Scientist: The target is a putative pre-16S rRNA nuclease from Bacillota.

Target sequence: MRIMGLDLGTRTIGVAVSDETGFIARGVETIRRKGLENDLNRLTELVEAEEVGQFVLGYPKNMNGSIGDRARASEEFKTILEERFPSIPVVLWDERLSTVAAEKVLIEADLQRKKRKKIIDMMAAVVILQNYLDSPRRK

Starting antibody Fv: VH: QVQLQQSGPELVRPGASVKISCKASGYTLLFYWMNWVKQRPGQGLEWIGWILAVIGNTKYNEKFKGKATLTVDKSSSTAFMQLSSLTSEDSAVYFCATGQDGPLEYWGQGTTVTVSS VL: DIVMTQAAFSNPVTLGTSASISCRSSKSLLLSNGKSSLYWYLQRPGQSPQLLIYRADKRYSGVPDRFSGSGSGTDFALRISRVEAEDVGVYYCGQGLYGQLTFGTGTKLELK

Here is the predicted structure of the unmutated complex.
């Protein structure tokens, strides 16, 4: 079963999945949010298509380590995922500035600004998931 | 379609370093891992390590830690492997190889490194 | 560390007959979906390796149907029906499930 990385935004959800061996993350898509039910329906399709058995949800603490509004939104979304997908565990993964890191990578790859904007949230999910996959704390 | 073109043969002295390249066609290297594989004459395949271009993170076979260093230039879609402190045991063909989902689908043509006194 | 074991040589074969090459893994290669994460590669003389089989039994694009893979968990085989001269080379099994890529020791296919 694969691991799905999620970058939760106010307007988008970035989606990445692991390869079948759990070594590398690849981008899947950026979901444009159209209400919780529509968002969850799209996630359900992707979970089934990729045979997902775990979520890794970005947990963007403030830079001083405190819990802000974005981190609380992730905590709430974890609960929502657990209700919709009761057999799929959700791990919160502290990944501050994942969007900044993703944009830096896309600039280094010499992508035009318009193309970067289209995929930035998907790439942030790749960064989150890859950091999880590389961590010694991964189970 | 991904195509991998490696740099040409290298003849080097013991104790030196060598850096070989693997150029991928297009920007697909951004989303692919790049693996390096060693094959000494008449012997099997030995995995050296990988680099993931999107983050620049690496994983090495323990045998090659300190021997091999993997880097990537994202804008030119070129991966590099540097071998240091060369000995005769480093004389081999070195392949780069990649794929999207586990298996190594695409292989470079190989780069022969010969370490001689 | 995971060890992938192959015999160094297959029995020599006559053109048009079948050959079988075995691979044993020291640890299970089963995925949670019941498939096995095992690959087969062919290296022809003087060439780079090329992917033949993935997930133990799936032919890669462009691979002739005379190549078939079988097995599950720890014991695997590659079967070549109607062996042709271009099939001569070294066959490697491979895996990537346990934190690193591992190739089998290689099995040389020879013609009589």
């Amino acid at each position: 079963m694969r691991i799905m990385g999620l970058d939760l935004g106010t307007r988008t959800i970035g989606v990445a999945v692991s390869d079948e061996t759990g070594f590398i993350a690849r981008g899947v898509e950026t979901i444009r949010r159209k209400g919780l039910e529509n968002d969850l329906n799209r996630l359900t399709e992707l979970v089934e298509a990729e045979e997902v058995g775990q979520f890794v949800l970005g947990y963007p603490k403030n830079m001083n380590g405190s819990i802000g509004d974005r981190a609380r939104a992730s905590e709430e979304f974890k609960t929502i995922l657990e209700e919709r997908f009761p057999s799929i565990p959700v791990v919160l993964w502290d990944e501050r500035l994942s969007t900044v890191a993703a944009e830096k990578v896309l600039i280094e790859a010499d992508l035009q600004r318009k193309k970067r904007k289209k995929i930035i949230d998907m790439m942030a999910a790749v960064v989150i998931l890859q950091n999880y996959l590389d961590s010694p704390r991964r189970k | 379609q991904v195509q991998l073109q490696q740099s040409g043969p290298e003849l080097v002295r013991p104790g030196a370093s060598v850096k070989i390249s693997c150029k991928a066609s297009g920007y697909t290297l951004l989303f692919y891992w790049m693996n390096w594989v060693k094959q000494r004459p008449g012997q099997g395949l030995e995995w050296i390590g990988w680099i993931l271009a999107v983050i620049g993170n690496t994983k090495y076979n323990e045998k090659f830690k300190g021997k091999a260093t993997l880097t990537v230039d994202k804008s030119s879609s070129t991966a590099f492997m540097q071998l240091s402190s060369l000995t005769s045991e480093d004389s081999a063909v070195y392949f780069c190889a990649t794929g999207q989902d586990g298996p190594l689908e695409y292989w470079g043509q190989g780069t022969t490194v010969t370490v001689s006194s | 560390d995971i060890v992938m074991t192959q015999a160094a040589f297959s029995n020599p074969v006559t053109l048009g007959t079948s050959a079988s090459i075995s691979c044993r893994s020291s640890k299970s290669l089963l995925l949670s979906n019941g498939k096995s994460s095992l690959y087969w590669y062919l290296q022809r003389p003087g060439q780079s390796p090329q992917l033949l089989i993935y997930r133990a039994d799936k032919r890669y694009s462009g691979v002739p149907d005379r190549f078939s893979g079988s097995g599950s968990g720890t014991d695997f085989a590659l079967r070549i029906s109607r062996v042709e001269a271009e099939d001569v080379g070294v066959y490697y099994c491979g895996q990537g499930l346990y934190g690193q890529l591992t190739f089998g020791t290689g099995t040389k296919l020879e013609l009589k």

Colleague: Every structure and outcome here comes from comparing computed models, not from measurement.

Scientist: I'll number each chain sequentially, marking the antibody's heavy and light chains H: and L: and leaving target residues unprefixed. Imagine a mutant differing only by L:Gly99Asp, at a CDR-L3 glycine that grazes Phe23. How does its affinity compare?

Colleague: Predicted affinity is much lower, and the mutant has no reliable placement on the target. The loop may need glycine's small size or backbone freedom.

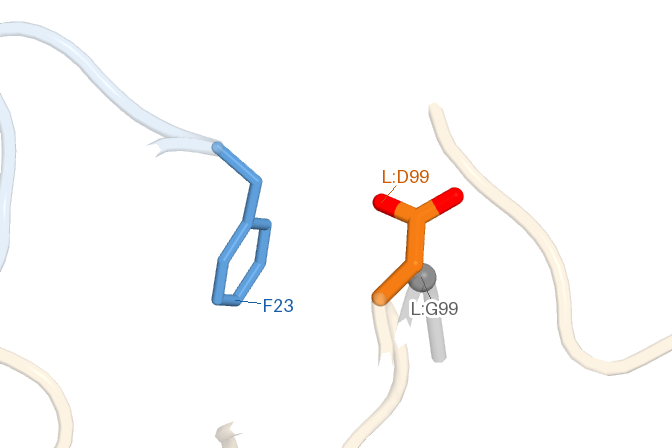
L:Gly99Asp beside Phe23, with the old side chain gray, the new one orange and target residues blue. These views use one predicted model apiece and draw its polar contacts as dashes; the text counts only contacts that most of the models share.

Scientist: In CDR-H1, H:Leu30 rests against Val105 and Ala109, and H:Phe31 against Met122 and Met123. L:Gly96 grazes Thr21 and Phe23. Pick the word for H:Leu30Asn + H:Phe31Gly + L:Gly96Ala: stronger or weaker?

Colleague: Far weaker, by prediction, with no dependable complex. Stripping hydrophobic side chains from those target helices is a plausible cause.

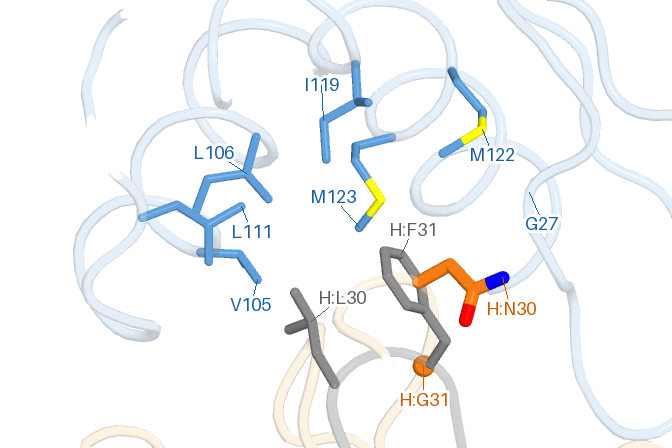
H:Leu30Asn + H:Phe31Gly overlaid on the earlier pose, near Val105, Met122 and Met123.

Scientist: Summarise the consequence of H:Leu30Thr + H:Phe31Gly + L:Gln100Pro, which changes the same helix-facing pair and a CDR-L3 glutamine without lasting contact.

Colleague: Greatly reduced predicted binding, and again no settled pose. The shared loss of leucine and phenylalanine is suspect, though proline could also distort CDR-L3.

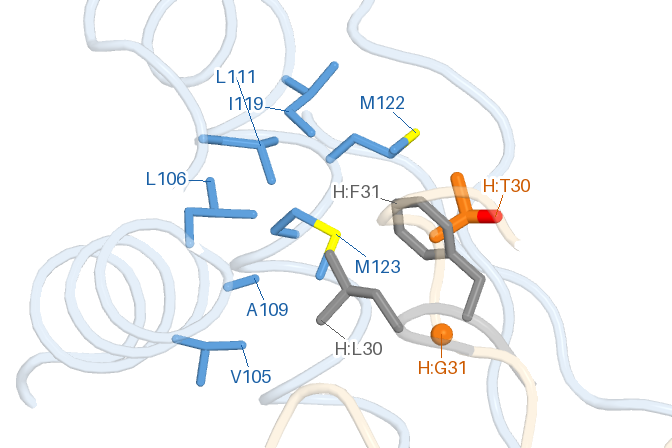
H:Leu30Thr + H:Phe31Gly overlaid on the earlier pose, near Val105, Ala109, Met122 and Met123.

Scientist: H:Gly102 brushes Asp19, L:Ser32 hydrogen-bonds to the Met1 backbone, and L:Arg55 forms a salt bridge with Glu20 while lying near Arg2. Does H:Gly102Arg + L:Ser32Arg + L:Arg55Thr make a weaker binder?

Colleague: Yes, it is predicted to be weaker. Its placement is uncertain, but threonine cannot replace that salt bridge, which may contribute.

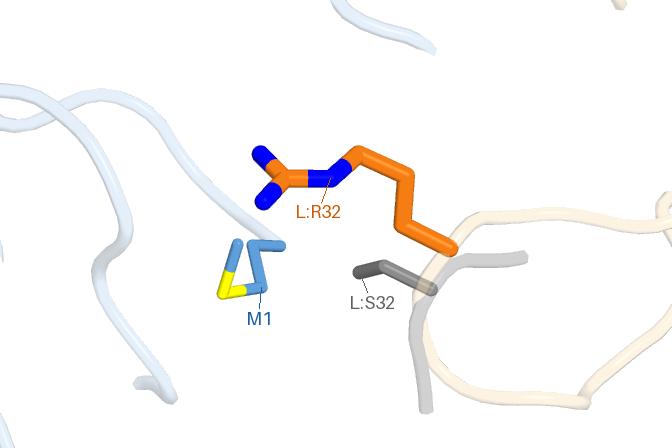
L:Ser32Arg overlaid on the earlier pose, beside Met1.

Scientist: L:Tyr98 in CDR-L3 only skims Phe23. Would dropping L:Tyr98Gln from the panel mean missing a better binder?

Colleague: Yes, keep it: it is predicted to bind better and becomes the current lead. Glutamine also just skims Phe23, so the contacts don't explain the gain.

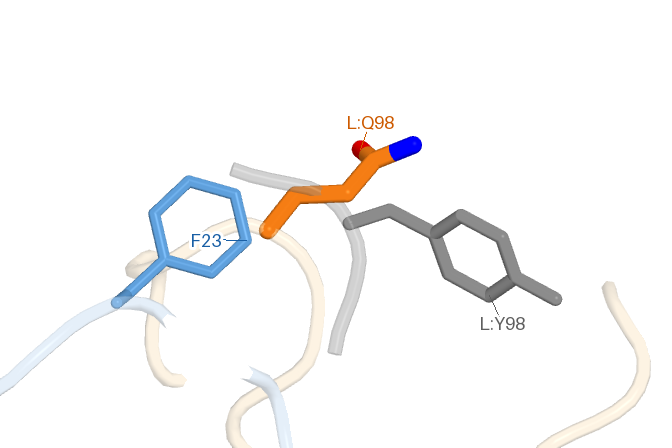
L:Tyr98Gln beside Phe23.

Scientist: Imagine adding H:Phe31Leu + H:Ile55Asp + L:Leu31Glu to that lead. The phenylalanine meets Met122 and Met123, the isoleucine Val127 and Gln130, and the leucine Glu20. How does affinity compare?

Colleague: It is computed to be much lower, with no clear pose. Both new carboxylates replace hydrophobic packing, and L:Glu31 could be repelled by Glu20.

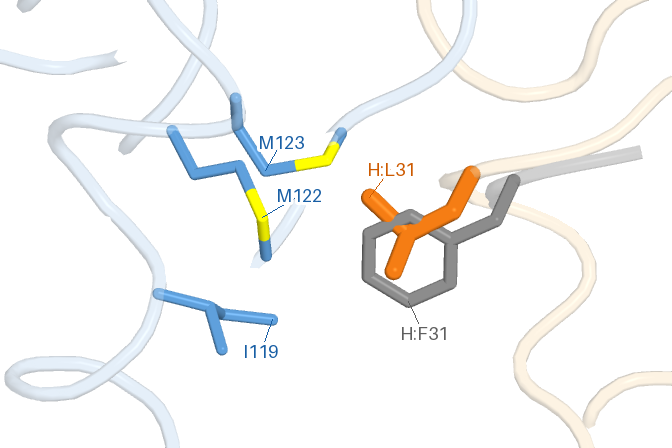
H:Phe31Leu near Ile119, Met122 and Met123.

Scientist: H:Val54 in CDR-H2 sits against Met123 and Val126. In CDR-H3, H:Gln100 grazes Arg26 and H:Asp101 pairs with Arg2. Is H:Val54Ser + H:Gln100Glu + H:Asp101Asn stronger or weaker?

Colleague: Much weaker in the prediction, and its contacts are unresolved. It gives up both a nonpolar side chain and a salt-bridging charge; either could matter.

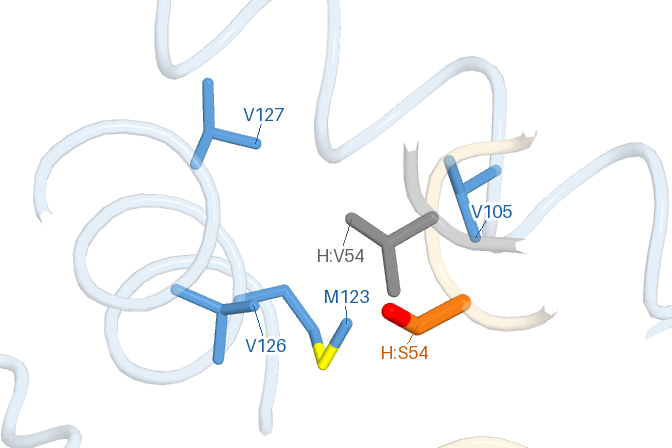
H:Val54Ser among Val105, Met123, Val126 and Val127.

Scientist: Summarise L:Arg55Tyr + L:Gly96Pro + L:Leu97Thr. In the current lead, that CDR-L2 arginine bridges to Glu20 and Glu51, while the glycine brushes Thr21 and the leucine lies against it.

Colleague: Sharply reduced modelled binding. Tyrosine still meets Glu20 but forms neither salt bridge, threonine hardly reaches Thr21, and proline skims Thr21 and Phe23. Elsewhere H:Val54 loses Val126. New contacts, including H:Trp33 with Phe23 and a hydrogen bond from L:Asn33 to Glu20, apparently cannot compensate.

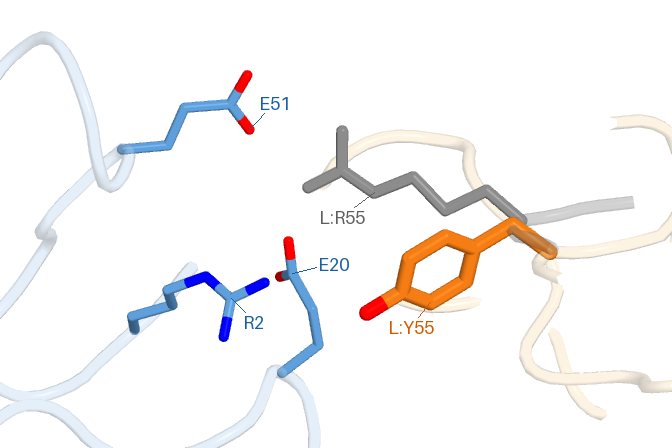
L:Arg55Tyr near Arg2, Glu20 and Glu51.

Scientist: Does H:Phe31Val + H:Asn57Thr + H:Gly102Phe weaken binding? H:Phe31 covers the methionine pair, H:Asn57 hydrogen-bonds to Asp134, and H:Gly102 has no consistent partner.

Colleague: Yes, predicted binding is far weaker, without a trustworthy pose. Valine may be too short for the methionines, though the substitutions can't be separated.

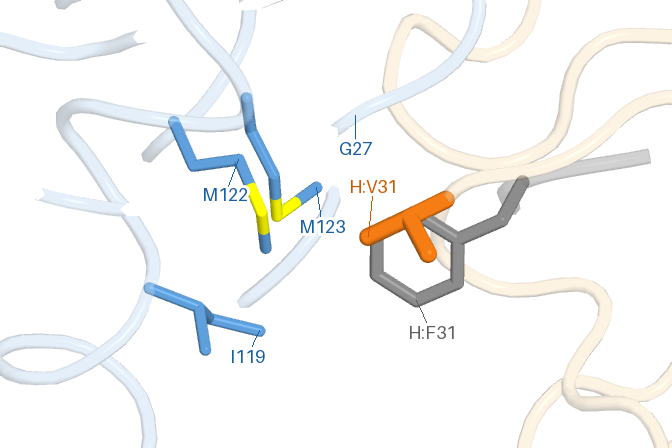
H:Phe31Val near Ile119, Met122 and Met123.

Scientist: L:Gly99Asn returns to the glycine grazing Phe23. Would I miss a better binder by dropping it?

Colleague: No, drop it; predicted binding declines. Asparagine makes fuller contact with Phe23, so the cost may lie in the loop's conformation.

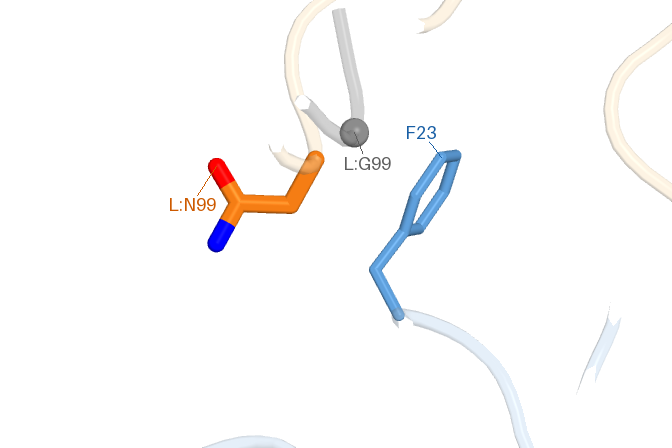
L:Gly99Asn beside Phe23.

Scientist: Picture the lead with H:Asn57Tyr + L:Gly96Ser + L:Gly99Tyr, replacing Asp134's hydrogen-bond partner and the glycines skimming Thr21 and Phe23. How does affinity compare?

Colleague: Expected affinity is much lower, and no convincing complex emerges. Losing L:Gly99 could be enough, given the single substitutions there.

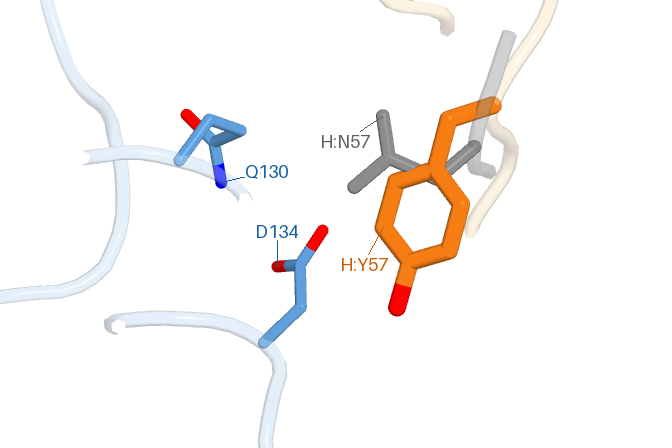
H:Asn57Tyr overlaid on the earlier pose, near Gln130 and Asp134.

Scientist: And L:Gly99Phe alone, next to Phe23: stronger or weaker?

Colleague: Far weaker, as modelled, with no reliable placement. Acidic, neutral polar and aromatic replacements all lose, suggesting that the position needs glycine itself.

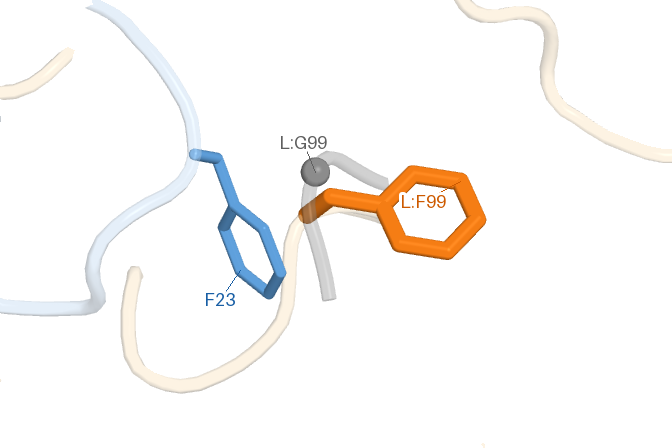
L:Gly99Phe beside Phe23.

Scientist: Sum up H:Leu30Ile + H:Asp101Ala + L:Gly96Pro. The leucine contacts Ala109, the aspartate bridges to Arg2, and the glycine brushes Thr21.

Colleague: Predicted binding is greatly reduced, and the pose is uncertain. Alanine cannot pair with Arg2 and proline restricts the backbone, both plausible costs.

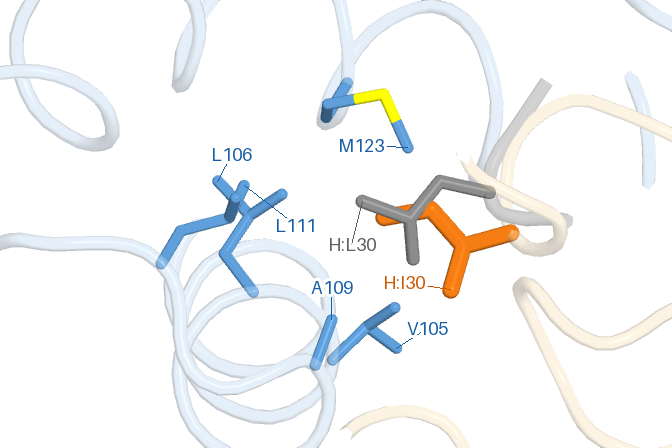
H:Leu30Ile near Val105, Leu106 and Ala109.

Scientist: Does H:Phe31Val + H:Ile55Gln + L:Ser32Met make a weaker binder? The old residues meet, respectively, the methionine pair, Val127 with Gln130, and the Met1 backbone.

Colleague: Yes, much weaker by prediction, with no settled complex. Every mutant replacing H:Phe31 fares badly, although none changes it alone.

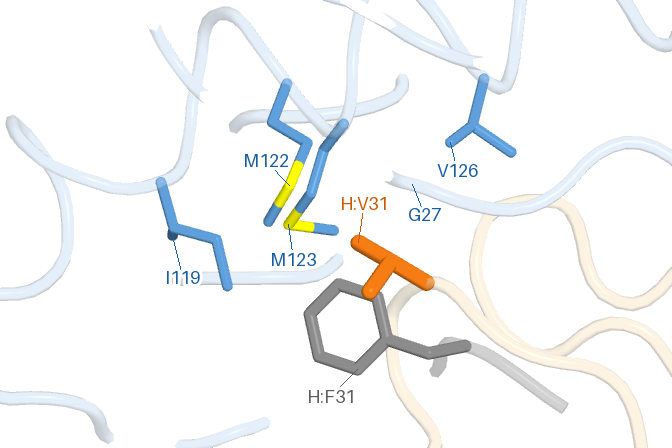
H:Phe31Val near Ile119, Met122, Met123 and Val126.

Scientist: H:Trp33 lies against Ile24, H:Pro103 has no lasting contact, and L:Asn33 skims Met1, Glu20 and Glu51. Would dropping H:Trp33Pro + H:Pro103Arg + L:Asn33Ser mean missing a better binder?

Colleague: Yes, keep it; predicted binding improves, making this the current lead. H:Pro33 retains Ile24, H:Arg103 finds no steady partner, and L:Ser33 skims Met1 and Glu51. H:Asp101 gains contact with Glu20, while L:Arg55 loses its bridge to Glu51. These shifts offer no clear explanation.

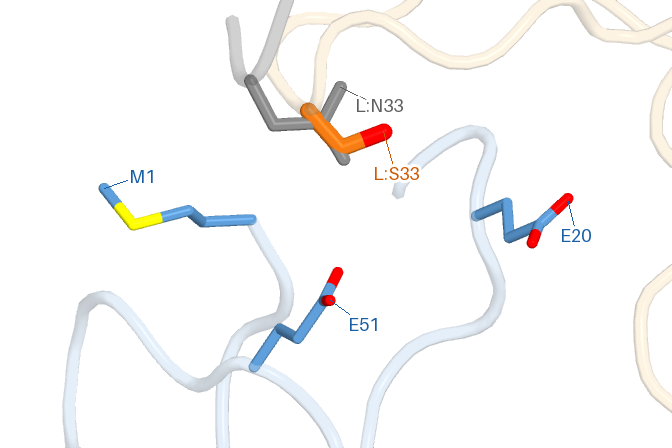
L:Asn33Ser near Met1, Glu20 and Glu51.

Scientist: Imagine this lead with H:Gly102Phe + L:Lys35His + L:Ser37Glu. The glycine grazes Asp19, and neither CDR-L1 residue consistently touches the target. How does affinity compare?

Colleague: Predicted affinity is higher, so this becomes the current lead. H:Phe102 nestles against Asp19, Phe23 and Ile24, L:His35 hydrogen-bonds to Glu51, and L:Glu37 meets Thr21, albeit near the like-charged Glu20. L:Arg55 regains Glu51, and H:Asp101 leaves Glu20, losing a backbone hydrogen bond but also a possible repulsion. Covering the hydrophobic loop residues and engaging Glu51 may both help. H:Gly102Phe also appears in an earlier losing combination, so context matters.

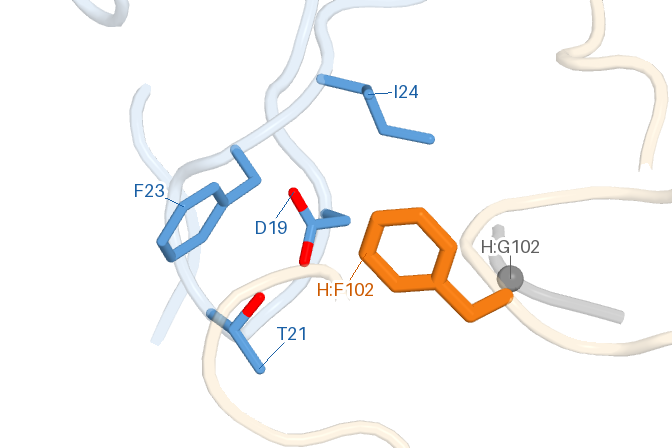
H:Gly102Phe among Asp19, Thr21, Phe23 and Ile24.

Scientist: Summarise H:Leu30Val + H:Gln100Glu + L:Gly96Ala. The leucine rests on Ala109, the glutamine on Arg26, and the glycine grazes Thr21.

Colleague: Reduced binding is predicted. H:Glu100 adds a salt bridge to Arg26 and L:Ala96 still grazes Thr21, but H:Val30 only skims Ala109 and its surroundings. H:Phe31 gains Ile119 while H:Val54 loses Met123. Looser helix packing may outweigh the new charge pair.

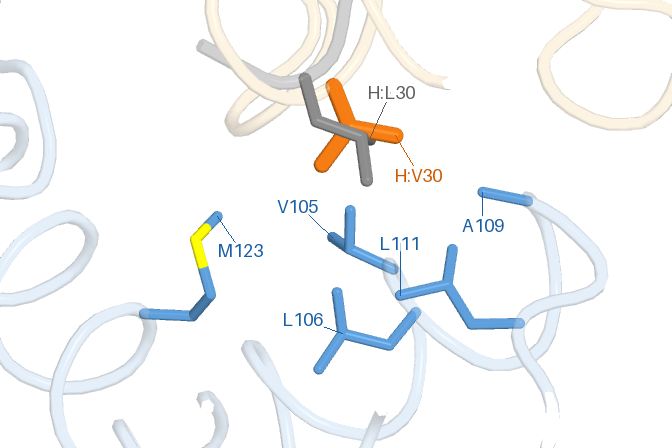
H:Leu30Val near Val105, Leu106, Ala109 and Met123.

Scientist: Which design is best overall?

Colleague: The one carrying H:Trp33Pro + H:Gly102Phe + H:Pro103Arg + L:Asn33Ser + L:Lys35His + L:Ser37Glu + L:Tyr98Gln. It is predicted to bind far better than the start, with a confidently modelled interface.

Final sequence: VH: QVQLQQSGPELVRPGASVKISCKASGYTLLFYPMNWVKQRPGQGLEWIGWILAVIGNTKYNEKFKGKATLTVDKSSSTAFMQLSSLTSEDSAVYFCATGQDFRLEYWGQGTTVTVSS VL: DIVMTQAAFSNPVTLGTSASISCRSSKSLLLSSGHSELYWYLQRPGQSPQLLIYRADKRYSGVPDRFSGSGSGTDFALRISRVEAEDVGVYYCGQGLQGQLTFGTGTKLELK

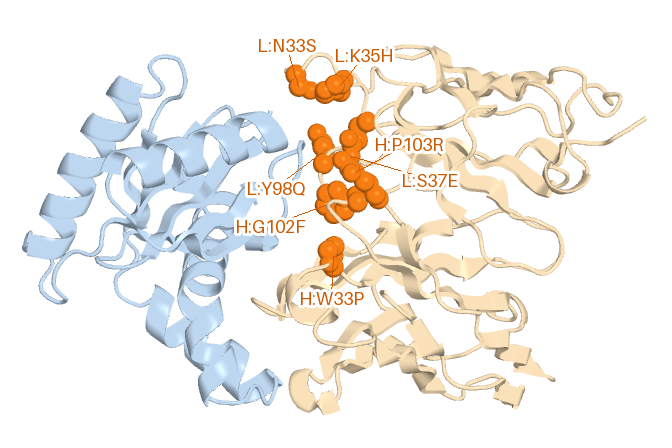
The final complex, with the target pale blue, the binder pale orange and side chains that differ from the start as orange spheres.

Scientist: So what does this target want from a binder?

Colleague: The predictions favor hydrophobic side chains against its helices: H:Leu30 at Ala109, H:Phe31 at Met122, H:Val54 at Met123 and Val126, and H:Ile55 at Gln130. Framework residue H:Lys74 adds a salt bridge to Glu108, though no mutant tests it.

On the loop from Asp19 to Ile24, they favor covering Phe23 and Ile24. The aromatic H:Phe102 reaches both, H:Pro33, H:Trp50 and H:Leu52 surround Ile24, and L:Gln98 ends up against Phe23. Nearby charges suit complementary partners: acidic H:Asp101 for Arg2, basic L:Arg55 for Glu20 and Glu51, and hydrogen-bonding L:His35 for Glu51.

They disfavor replacing L:Gly99, making the helix-facing residues smaller or polar, and removing the charges at H:Asp101 or L:Arg55. Every combination replacing L:Gly96 also loses. Only light-chain positions 98 and 99 are changed alone, so the other preferences are inferred from combinations and modelled contacts.